# Mutating an antibody Fv against a Flavobacterium lipocalin-like protein

The target is a lipocalin-like domain-containing protein from Flavobacterium, and the sequence used may be one domain of it. The site spans a hydrophobic patch on its strands, nearby acidic residues and part of its N-terminal stretch.

Target sequence: MKKVSILFVSALALGMTFTSCNKDDGDNSSAPVASVEGKWNFNKFSVTQNGVTSPEDNYPNNQEGCSKDFIELKADGIYNEGDYVDSACTLEQTPGTWTKDNNSISLSVDGETQAFEIVSLSTTELKVKATFTEQGTTFTLNVSFTKA

Starting Fv: VH: DVQLQESGPSLVKPSQTLSLTCSVTGDSITNEYWSWIRKFPGNRLEYMGYVSKSDNTYYNPSLKSRISITRDTSKNQYYLDLNSVTTEDTATYYCANDPFQYWGQGTLVTVSA VL: DIVLTQSPATLSVTPGNSVSLSCRASQSVYFMLHWYQQKSHESPRLLIKAATILASGIPSRFSGSGSGTDFTLSINSVETEDFGMYFCQQGLSRPATFGGGTKLEIK

Predicted starting complex, target first:
Amino acid sequence: MKKVSILFVSALALGMTFTSCNKDDGDNSSAPVASVEGKWNFNKFSVTQNGVTSPEDNYPNNQEGCSKDFIELKADGIYNEGDYVDSACTLEQTPGTWTKDNNSISLSVDGETQAFEIVSLSTTELKVKATFTEQGTTFTLNVSFTKA
Amino acid sequence: DVQLQESGPSLVKPSQTLSLTCSVTGDSITNEYWSWIRKFPGNRLEYMGYVSKSDNTYYNPSLKSRISITRDTSKNQYYLDLNSVTTEDTATYYCANDPFQYWGQGTLVTVSA
Amino acid sequence: DIVLTQSPATLSVTPGNSVSLSCRASQSVYFMLHWYQQKSHESPRLLIKAATILASGIPSRFSGSGSGTDFTLSINSVETEDFGMYFCQQGLSRPATFGGGTKLEIK
């Protein structure tokens, strides 16, 4: 079985129409010499609603007893994501494309395009956020990854 | 407006395959994710799975390898096949978009000998 | 799977009075909790999305509150058309799961 991107799945899970609300408000503190390219394992997850952020928890869709779900930001805008979908650790992979403009990553998966912002990036950790607005209520999904 | 209608048999024998059709009007099935949900006697709802805009699928692990969801874009229809049914699969079956804003009327399927 | 426990199973109310329905999740679903109404012989109808957001076309007497594991659907001044089943649903963790329902009936 195939899995859509975490951002697309989360938008569907909220029952909201996703709109791209990209604003360049990234942290410009000193960036390490690190590339966003690579394989990144899903780690932590939290939600912000109207400026209030939930406690951070482990990414909820990692399959117990299996390797972590992951994304791959490959050279030449090639994207892949892996989802371990059952207790037998069956791996489902979904291809896509990506581009980057400053700290904004545009991801195209399964006919959907959405953007997320890099909050921080090191050689071992990637933190991103994506923002949705529905009927005047703003939600932000905050996701951290560890380098695979 | 988007409208969904389930069709198929109302009676299926144990060990057979339950096959249902959802006909969609008012939108192309290539524009949404489409799911199946069932309601057992006693009002328990179970999410079964979806087919995506790019023909990708997700299935509830509780149904294991018994379930298949497919679509035919030329007919604007998508389908449920549930293999090896038992009396415990007796339920009202709904088609719905994902996330569950539009629902079909539901069709009761009874599994009995 | 995330288990959603709804209480009470049945709630009897006289029209004009207000009620609150409870849904408790076995682990945090943040704000990703939705409410549906299902009247007799009808399909489910989305009432509230993301715990607090009233779905399009739903009367303002319906409202939702809560986050994390404890959620409430409130109906201010129940009308006769409101009787039926009410279900909560989480979509954070796969598979999506539903609560066991609360039947709202006339007292």

All structures and effects on binding are estimates from computer prediction, not measurements. Residues are numbered sequentially along each chain, and binder residues are marked VH or VL.

At the start, VL Tyr30, Phe31, Ala50, Ile53 and Leu92 cover the patch formed by target Phe45, Val47 and Phe139. The second VH loop meets target Asp110 and Glu112, while VL Lys49 and Arg94 form salt bridges with target Glu134 and Asp83, respectively. Each candidate is built on the best design so far and compared with it.

## VL Thr52 to Arg

VL Thr52, in the second VL loop, has no steady contact with the target. For its mutation to Arg, the predicted outcome is a large loss of affinity, and the starting design stays.

The complex can no longer be modelled with confidence, so no new contacts can be assigned. A long, charged side chain may disturb a loop whose neighbouring residues lie against the target, but this is conjecture.

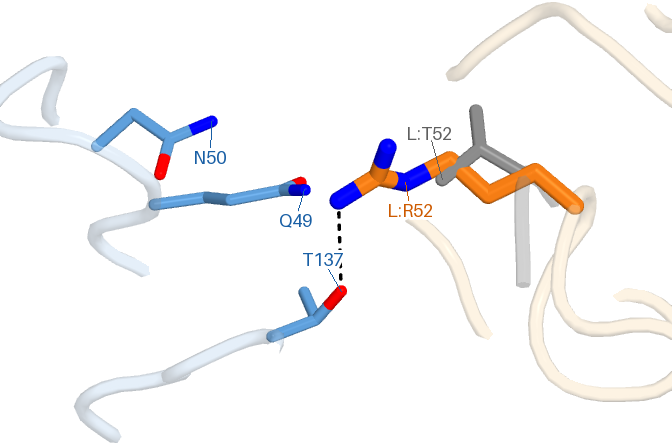
VL Thr52 to Arg, with the old side chain in gray, the new one in orange, and target Gln49, Asn50 and Thr137 in blue. Throughout, dashed lines are the polar contacts of just the one model drawn; the discussion ignores those that don't recur across predictions.

## VL Met32 to Phe

VL Met32, in the first VL loop, only grazes target Phe45 and Leu141. The likely effect of Phe here is that binding gets stronger, and the candidate becomes the best design so far.

The ring packs against target Ser10, Phe45 and Leu141, and other residues gain contacts with the target's N-terminus. A broad, rigid aromatic side chain probably fills this hydrophobic space better than flexible methionine.

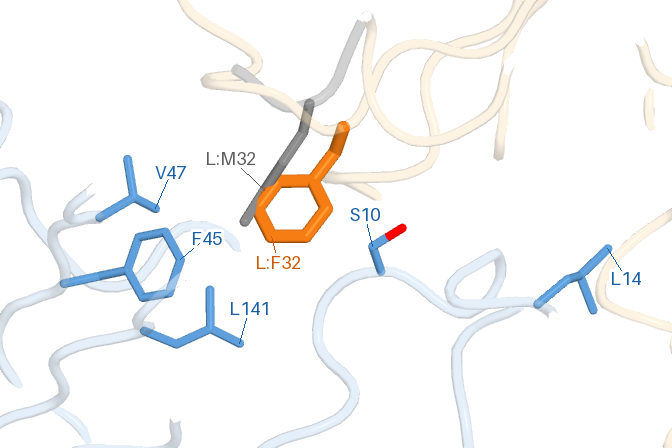
VL Met32 to Phe, with target Ser10, Phe45 and Leu141.

## VH Tyr58 to Arg

VH Tyr58, in the second VH loop, makes no lasting target contact. With Arg introduced, the predicted affinity rises, and the mutation is carried forward.

VH Arg58 lies against target Asp83 and forms salt bridges with it and Glu92. Nearby contacts rearrange, with VH Ser54 losing its hydrogen bond to target Asp110. The gain plausibly comes from a long, positive side chain reaching carboxylates that tyrosine leaves unused.

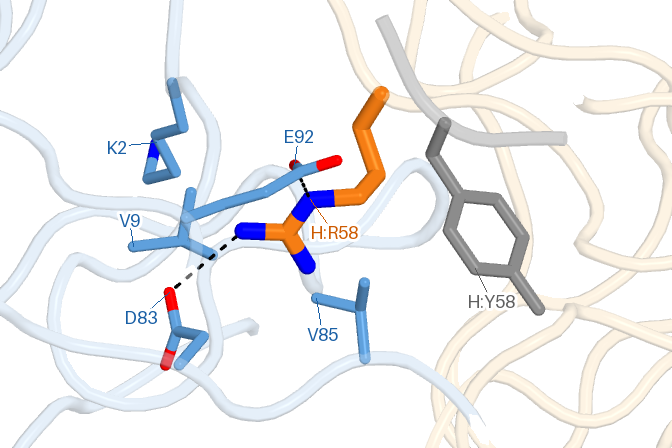
VH Tyr58 to Arg, with target Asp83, Val85 and Glu92.

## VL Ser93 to Asn

VL Ser93, in the third VL loop, brushes target Pro60 and Asn61. The Asn variant is modelled to be about as good a binder as the best design so far, and is not kept.

VL Asn93 hydrogen-bonds to target Asn61 and the backbone of Pro60. However, the pose shifts, and VL Arg94 loses its packing and backbone hydrogen bond with target Asn61. The new bonds seem to replace existing ones without adding to them.

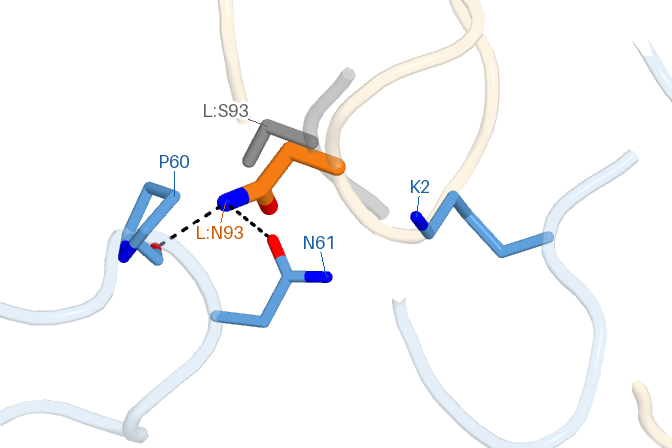
VL Ser93 to Asn, with target Pro60 and Asn61.

## VL Tyr30 to Val

VL Tyr30 rests on target Phe45, Val47 and Ser54 and hydrogen-bonds to Asp57. The Val variant is expected to bind about equally well, so Tyr stays.

Valine still covers target Phe45 and Val47 but no longer reaches Ser54 or Asp57. This suggests that a smaller side chain can supply the useful packing here.

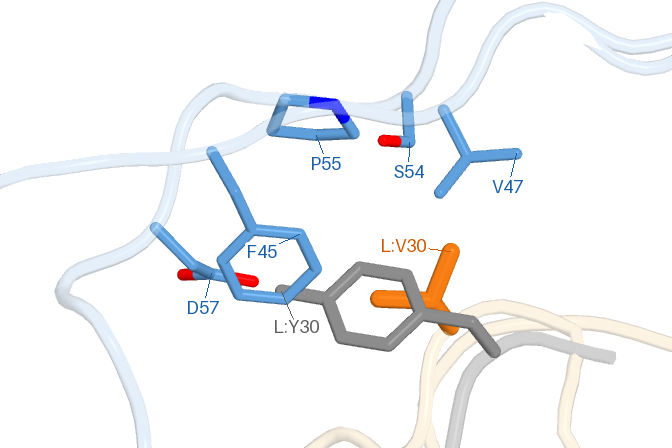
VL Tyr30 to Val, with target Phe45, Val47, Ser54 and Asp57.

## VH Tyr33 to Arg and VL Tyr30 to Asn

VH Tyr33, in the first VH loop, packs against target Glu112, while VL Tyr30 has the contacts just described. For the pair, the predicted outcome is essentially no change in affinity, and neither is retained.

VH Arg33 packs and hydrogen-bonds with target Ser10, forming no salt bridge with Glu112. VL Asn30 keeps the packing on target Phe45 and Val47 and hydrogen-bonds to Ser54 and Asp57. VL position 30 again appears tolerant, although opposing effects of the two mutations could cancel.

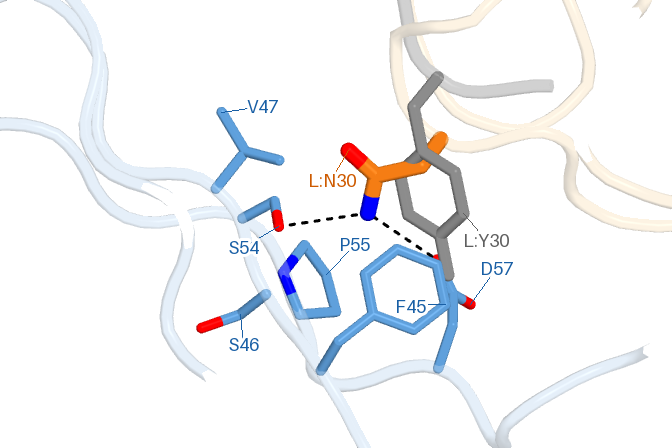
VL Tyr30 to Asn, with target Phe45, Val47, Ser54 and Asp57.

## VH Asn31 to Ser and VH Asp98 to Tyr

VH Asn31 has no stable target contact, and VH Asp98, in the third VH loop, sits against target Ala11. The likely effect of these mutations is that binding gets neither stronger nor weaker, so both are set aside.

VH Ser31 also stays clear of the target, and VH Tyr98 only skims target Ala13. The added ring apparently finds little surface to cover.

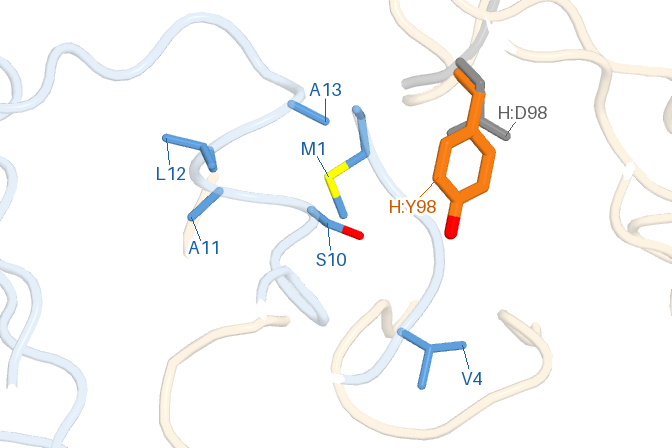
VH Asp98 to Tyr, with target Ala11, Leu12 and Ala13.

## VH Pro99 to Leu and VL Leu92 to Pro

VH Pro99 lightly touches target Ala11, Ala13 and Gly15. VL Leu92 packs against target Phe45 and Pro60, and its backbone hydrogen-bonds to Asn61. With both mutations introduced, the computed affinity falls, and they are dropped.

VH Leu99 gains packing on target Ala13 and Leu14. VL Pro92 gives up the leucine's packing, and the backbones of both VL Pro92 and Arg94 lack the bond to target Asn61. Proline has no amide hydrogen and restricts the backbone, so it may distort this loop, but neither mutation is tested alone.

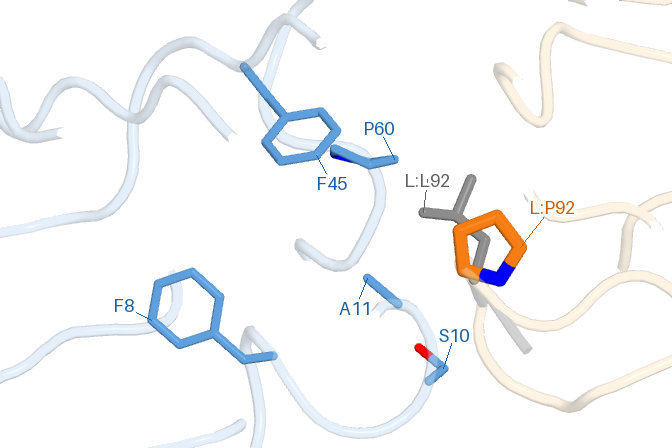
VL Leu92 to Pro, with target Ala11, Phe45 and Pro60.

## VL Gln90 to Tyr

VL Gln90, near the base of the third VL loop, makes no steady target contact. The Tyr variant is predicted to be a worse binder than the best design so far, and Gln stays.

Tyrosine does not engage the target either, yet the pose shifts. VL Leu92 loses its contacts with target Pro60 and Asn61, and VL Tyr30 leaves Ser54. Glutamine probably supports the loop's shape from within the antibody.

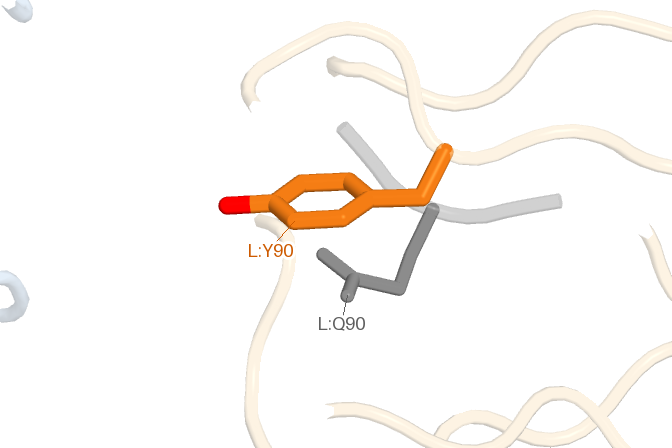
VL Gln90 to Tyr, with no target residue close enough to be drawn.

## VH Tyr50 to Leu and VL Leu92 to Gln

VH Tyr50 lies against target Ala11, while VL Leu92 contacts target Phe45, Pro60 and Asn61. This variant is expected to bind far worse, and it is discarded.

VH Leu50 has no lasting target contact. VL Gln92 keeps the backbone bond to target Asn61 but not the packing. Reduced nonpolar contact at both positions may contribute, though their shares cannot be separated.

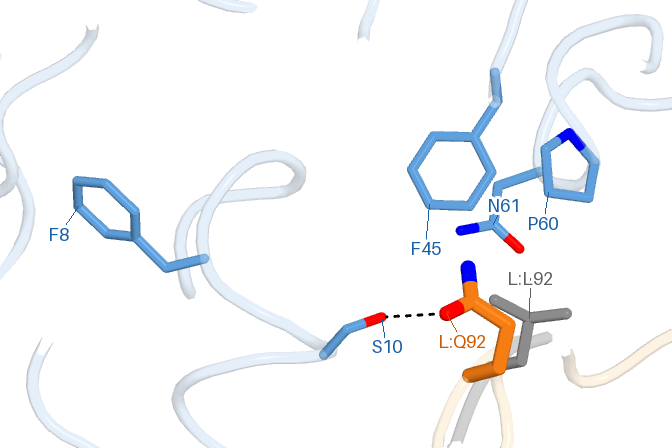
VL Leu92 to Gln, with target Phe45, Pro60 and Asn61.

## VH Thr57 to Asn

VH Thr57 makes only glancing contact with target Glu92. For Asn, the predicted outcome is no real change in affinity, and Thr is retained.

VH Asn57 does not engage the target. Exchanging small polar side chains at the margin of the interface presumably matters little.

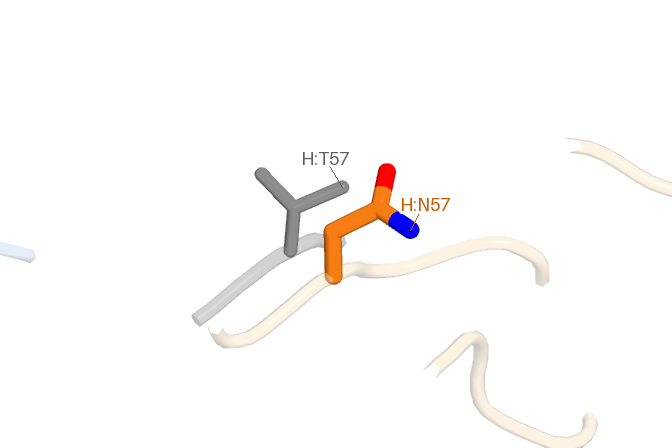
VH Thr57 to Asn, with no target residue near enough to appear.

## VL Gln90 to Val and VL Leu92 to Trp

This candidate changes both VL Gln90, which lies off the target, and VL Leu92, which contacts target Phe45, Pro60 and Asn61. The likely effect is that binding gets much weaker, so neither mutation is kept.

VL Val90 stays off the target, and VL Trp92 still packs against target Phe45 and Pro60. The backbone bonds from VL positions 92 and 94 to target Asn61 disappear, and VL Arg94 comes close to the like-charged target Lys3. Losing the glutamine, adding a bulky ring, or both may reshape the loop.

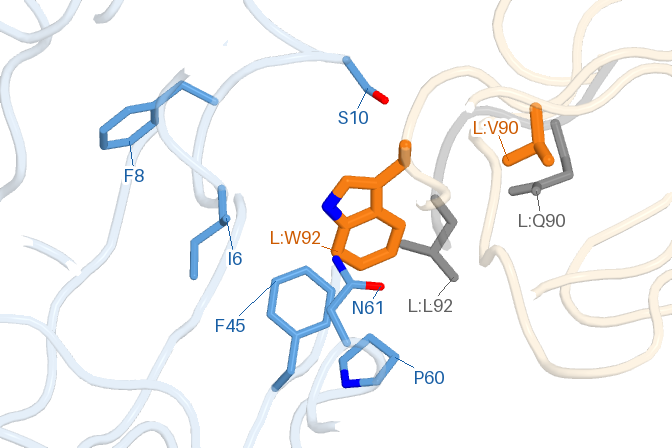
VL Gln90 to Val and VL Leu92 to Trp, with target Phe45, Pro60 and Asn61.

## VL Gly91 to Asp and VL Ser93 to Thr

VL Gly91 grazes target Ser10 and Leu12, and VL Ser93 grazes target Pro60 and Asn61. With Asp and Thr introduced, the predicted affinity rises, and this candidate becomes the best design so far.

VL Asp91 packs against target Ala11, VL Thr93 touches as lightly as serine did, and VH Tyr50 gains contact with target Lys3. These small changes do not clearly explain the gain. Replacing glycine and adding a branched side chain may stiffen the loop, but the credit belongs to the pair.

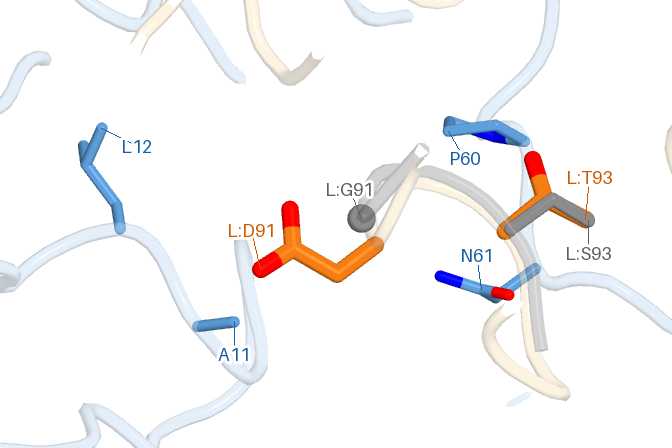
VL Gly91 to Asp and VL Ser93 to Thr, with target Ala11, Leu12, Pro60 and Asn61.

## VH Asp98 to Tyr and VH Pro99 to Glu

VH Asp98 now packs and forms a salt bridge with target Lys3, while VH Pro99 rests on target Lys3 and Ala11. The double variant is modelled to be about as good a binder as the best design so far, and is not adopted.

VH Tyr98 only brushes target Ser10, and VH Glu99 packs against Lys3 without a salt bridge. VH Tyr33 and Tyr50 also lose contact with that lysine, so these interactions appear to contribute little.

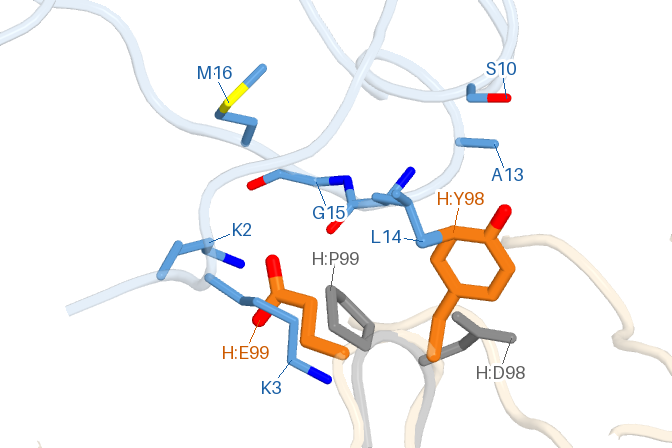
VH Asp98 to Tyr and VH Pro99 to Glu, with target Lys3 and Ser10.

## VH Pro99 to Glu

Here VH Pro99, against target Lys3 and Ala11, is mutated alone. The Glu variant probably binds about equally well, and Pro stays.

VH Glu99 packs against target Met1, Ala11 and Leu12, again without a salt bridge. The target's N-terminal stretch seems able to trade one set of contacts for another with little net effect.

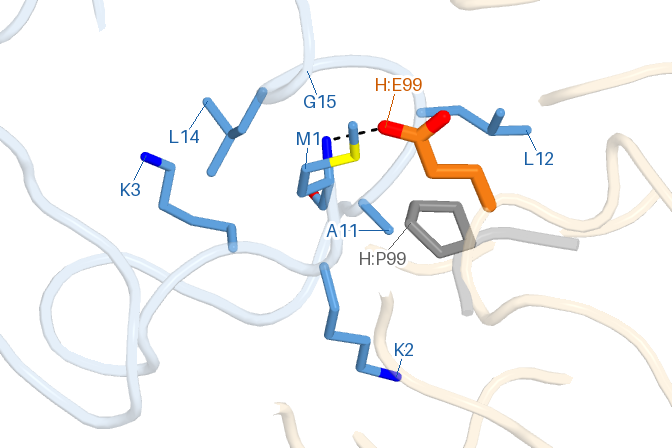
VH Pro99 to Glu, with target Met1, Lys3, Ala11 and Leu12.

## VH Asn56 to Arg and VL Leu92 to Val

VH Asn56 packs and hydrogen-bonds with target Asp110, and VL Leu92 contacts target Phe45, Pro60 and Asn61. For this pair, the predicted outcome is little or no change in affinity, and neither is carried forward.

VH Arg56 forms a salt bridge with target Asp110, packs against it and Thr94, and hydrogen-bonds to the backbone of Gln93. Meanwhile, VH Arg58 loses a hydrogen bond to target Thr94. VL Val92 keeps the backbone bond to target Asn61 but loses the packing. Either gains offset losses, or the leucine's packing matters less than the earlier pairs suggest.

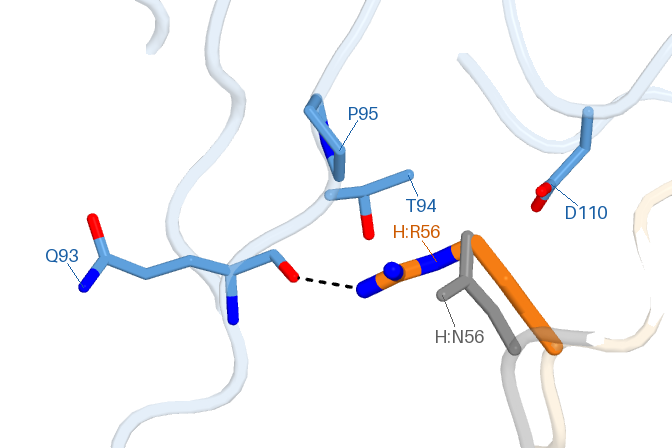
VH Asn56 to Arg, with target Gln93, Thr94 and Asp110.

## The final design

The best design overall carries VL Met32 to Phe, VH Tyr58 to Arg, VL Gly91 to Asp and VL Ser93 to Thr. It is predicted to bind far better than the starting Fv, and its interface is modelled with confidence.

Final sequence: VH: DVQLQESGPSLVKPSQTLSLTCSVTGDSITNEYWSWIRKFPGNRLEYMGYVSKSDNTRYNPSLKSRISITRDTSKNQYYLDLNSVTTEDTATYYCANDPFQYWGQGTLVTVSA VL: DIVLTQSPATLSVTPGNSVSLSCRASQSVYFFLHWYQQKSHESPRLLIKAATILASGIPSRFSGSGSGTDFTLSINSVETEDFGMYFCQQDLTRPATFGGGTKLEIK

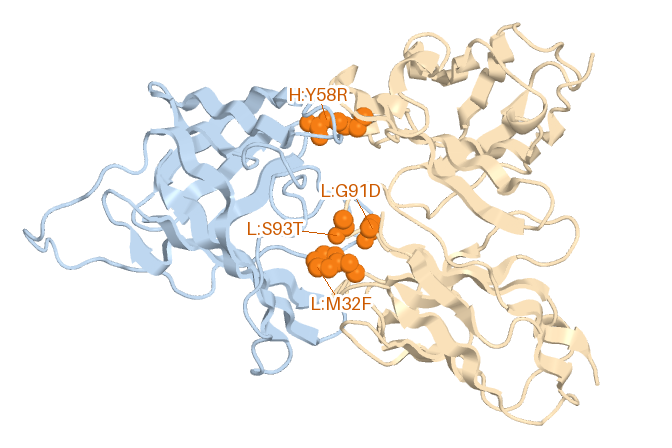
The final complex, with the target in pale blue, the binder in pale orange and the mutated side chains as orange spheres.

## What the target wants from a binder

The predictions favor nonpolar cover over target Phe45, Val47, Phe139 and Leu141, supplied by VL positions 30 to 32, 50, 53 and 92. Phe is preferred to Met at VL 32, where it ends up against target Val9 and Leu141, whereas VL 30 tolerates smaller residues.

Around this patch, they favor positive side chains that reach the target's acids, most clearly VH Arg58 beside target Asp83 and Glu92. VH Lys53, VL Lys49 and VL Arg94 also form salt bridges, and VH Ser52 and Asn56 hydrogen-bond to target Asp110, though none is tested in isolation.

In the third VL loop, the predictions favor keeping Gln90 and the backbone contact with target Asn61, and adding Asp91 with Thr93. Leu is the cautious choice at VL 92, since candidates with Pro, Gln or Trp there are all predicted to bind worse, although each carries a second mutation.

The changes to Asp98 and Pro99 in VH, which face the target's variable N-terminal contacts, bring no predicted gain. Arg at VL 52 and Tyr at VL 90 are best avoided: even positions that do not touch the target can be costly to mutate in these models.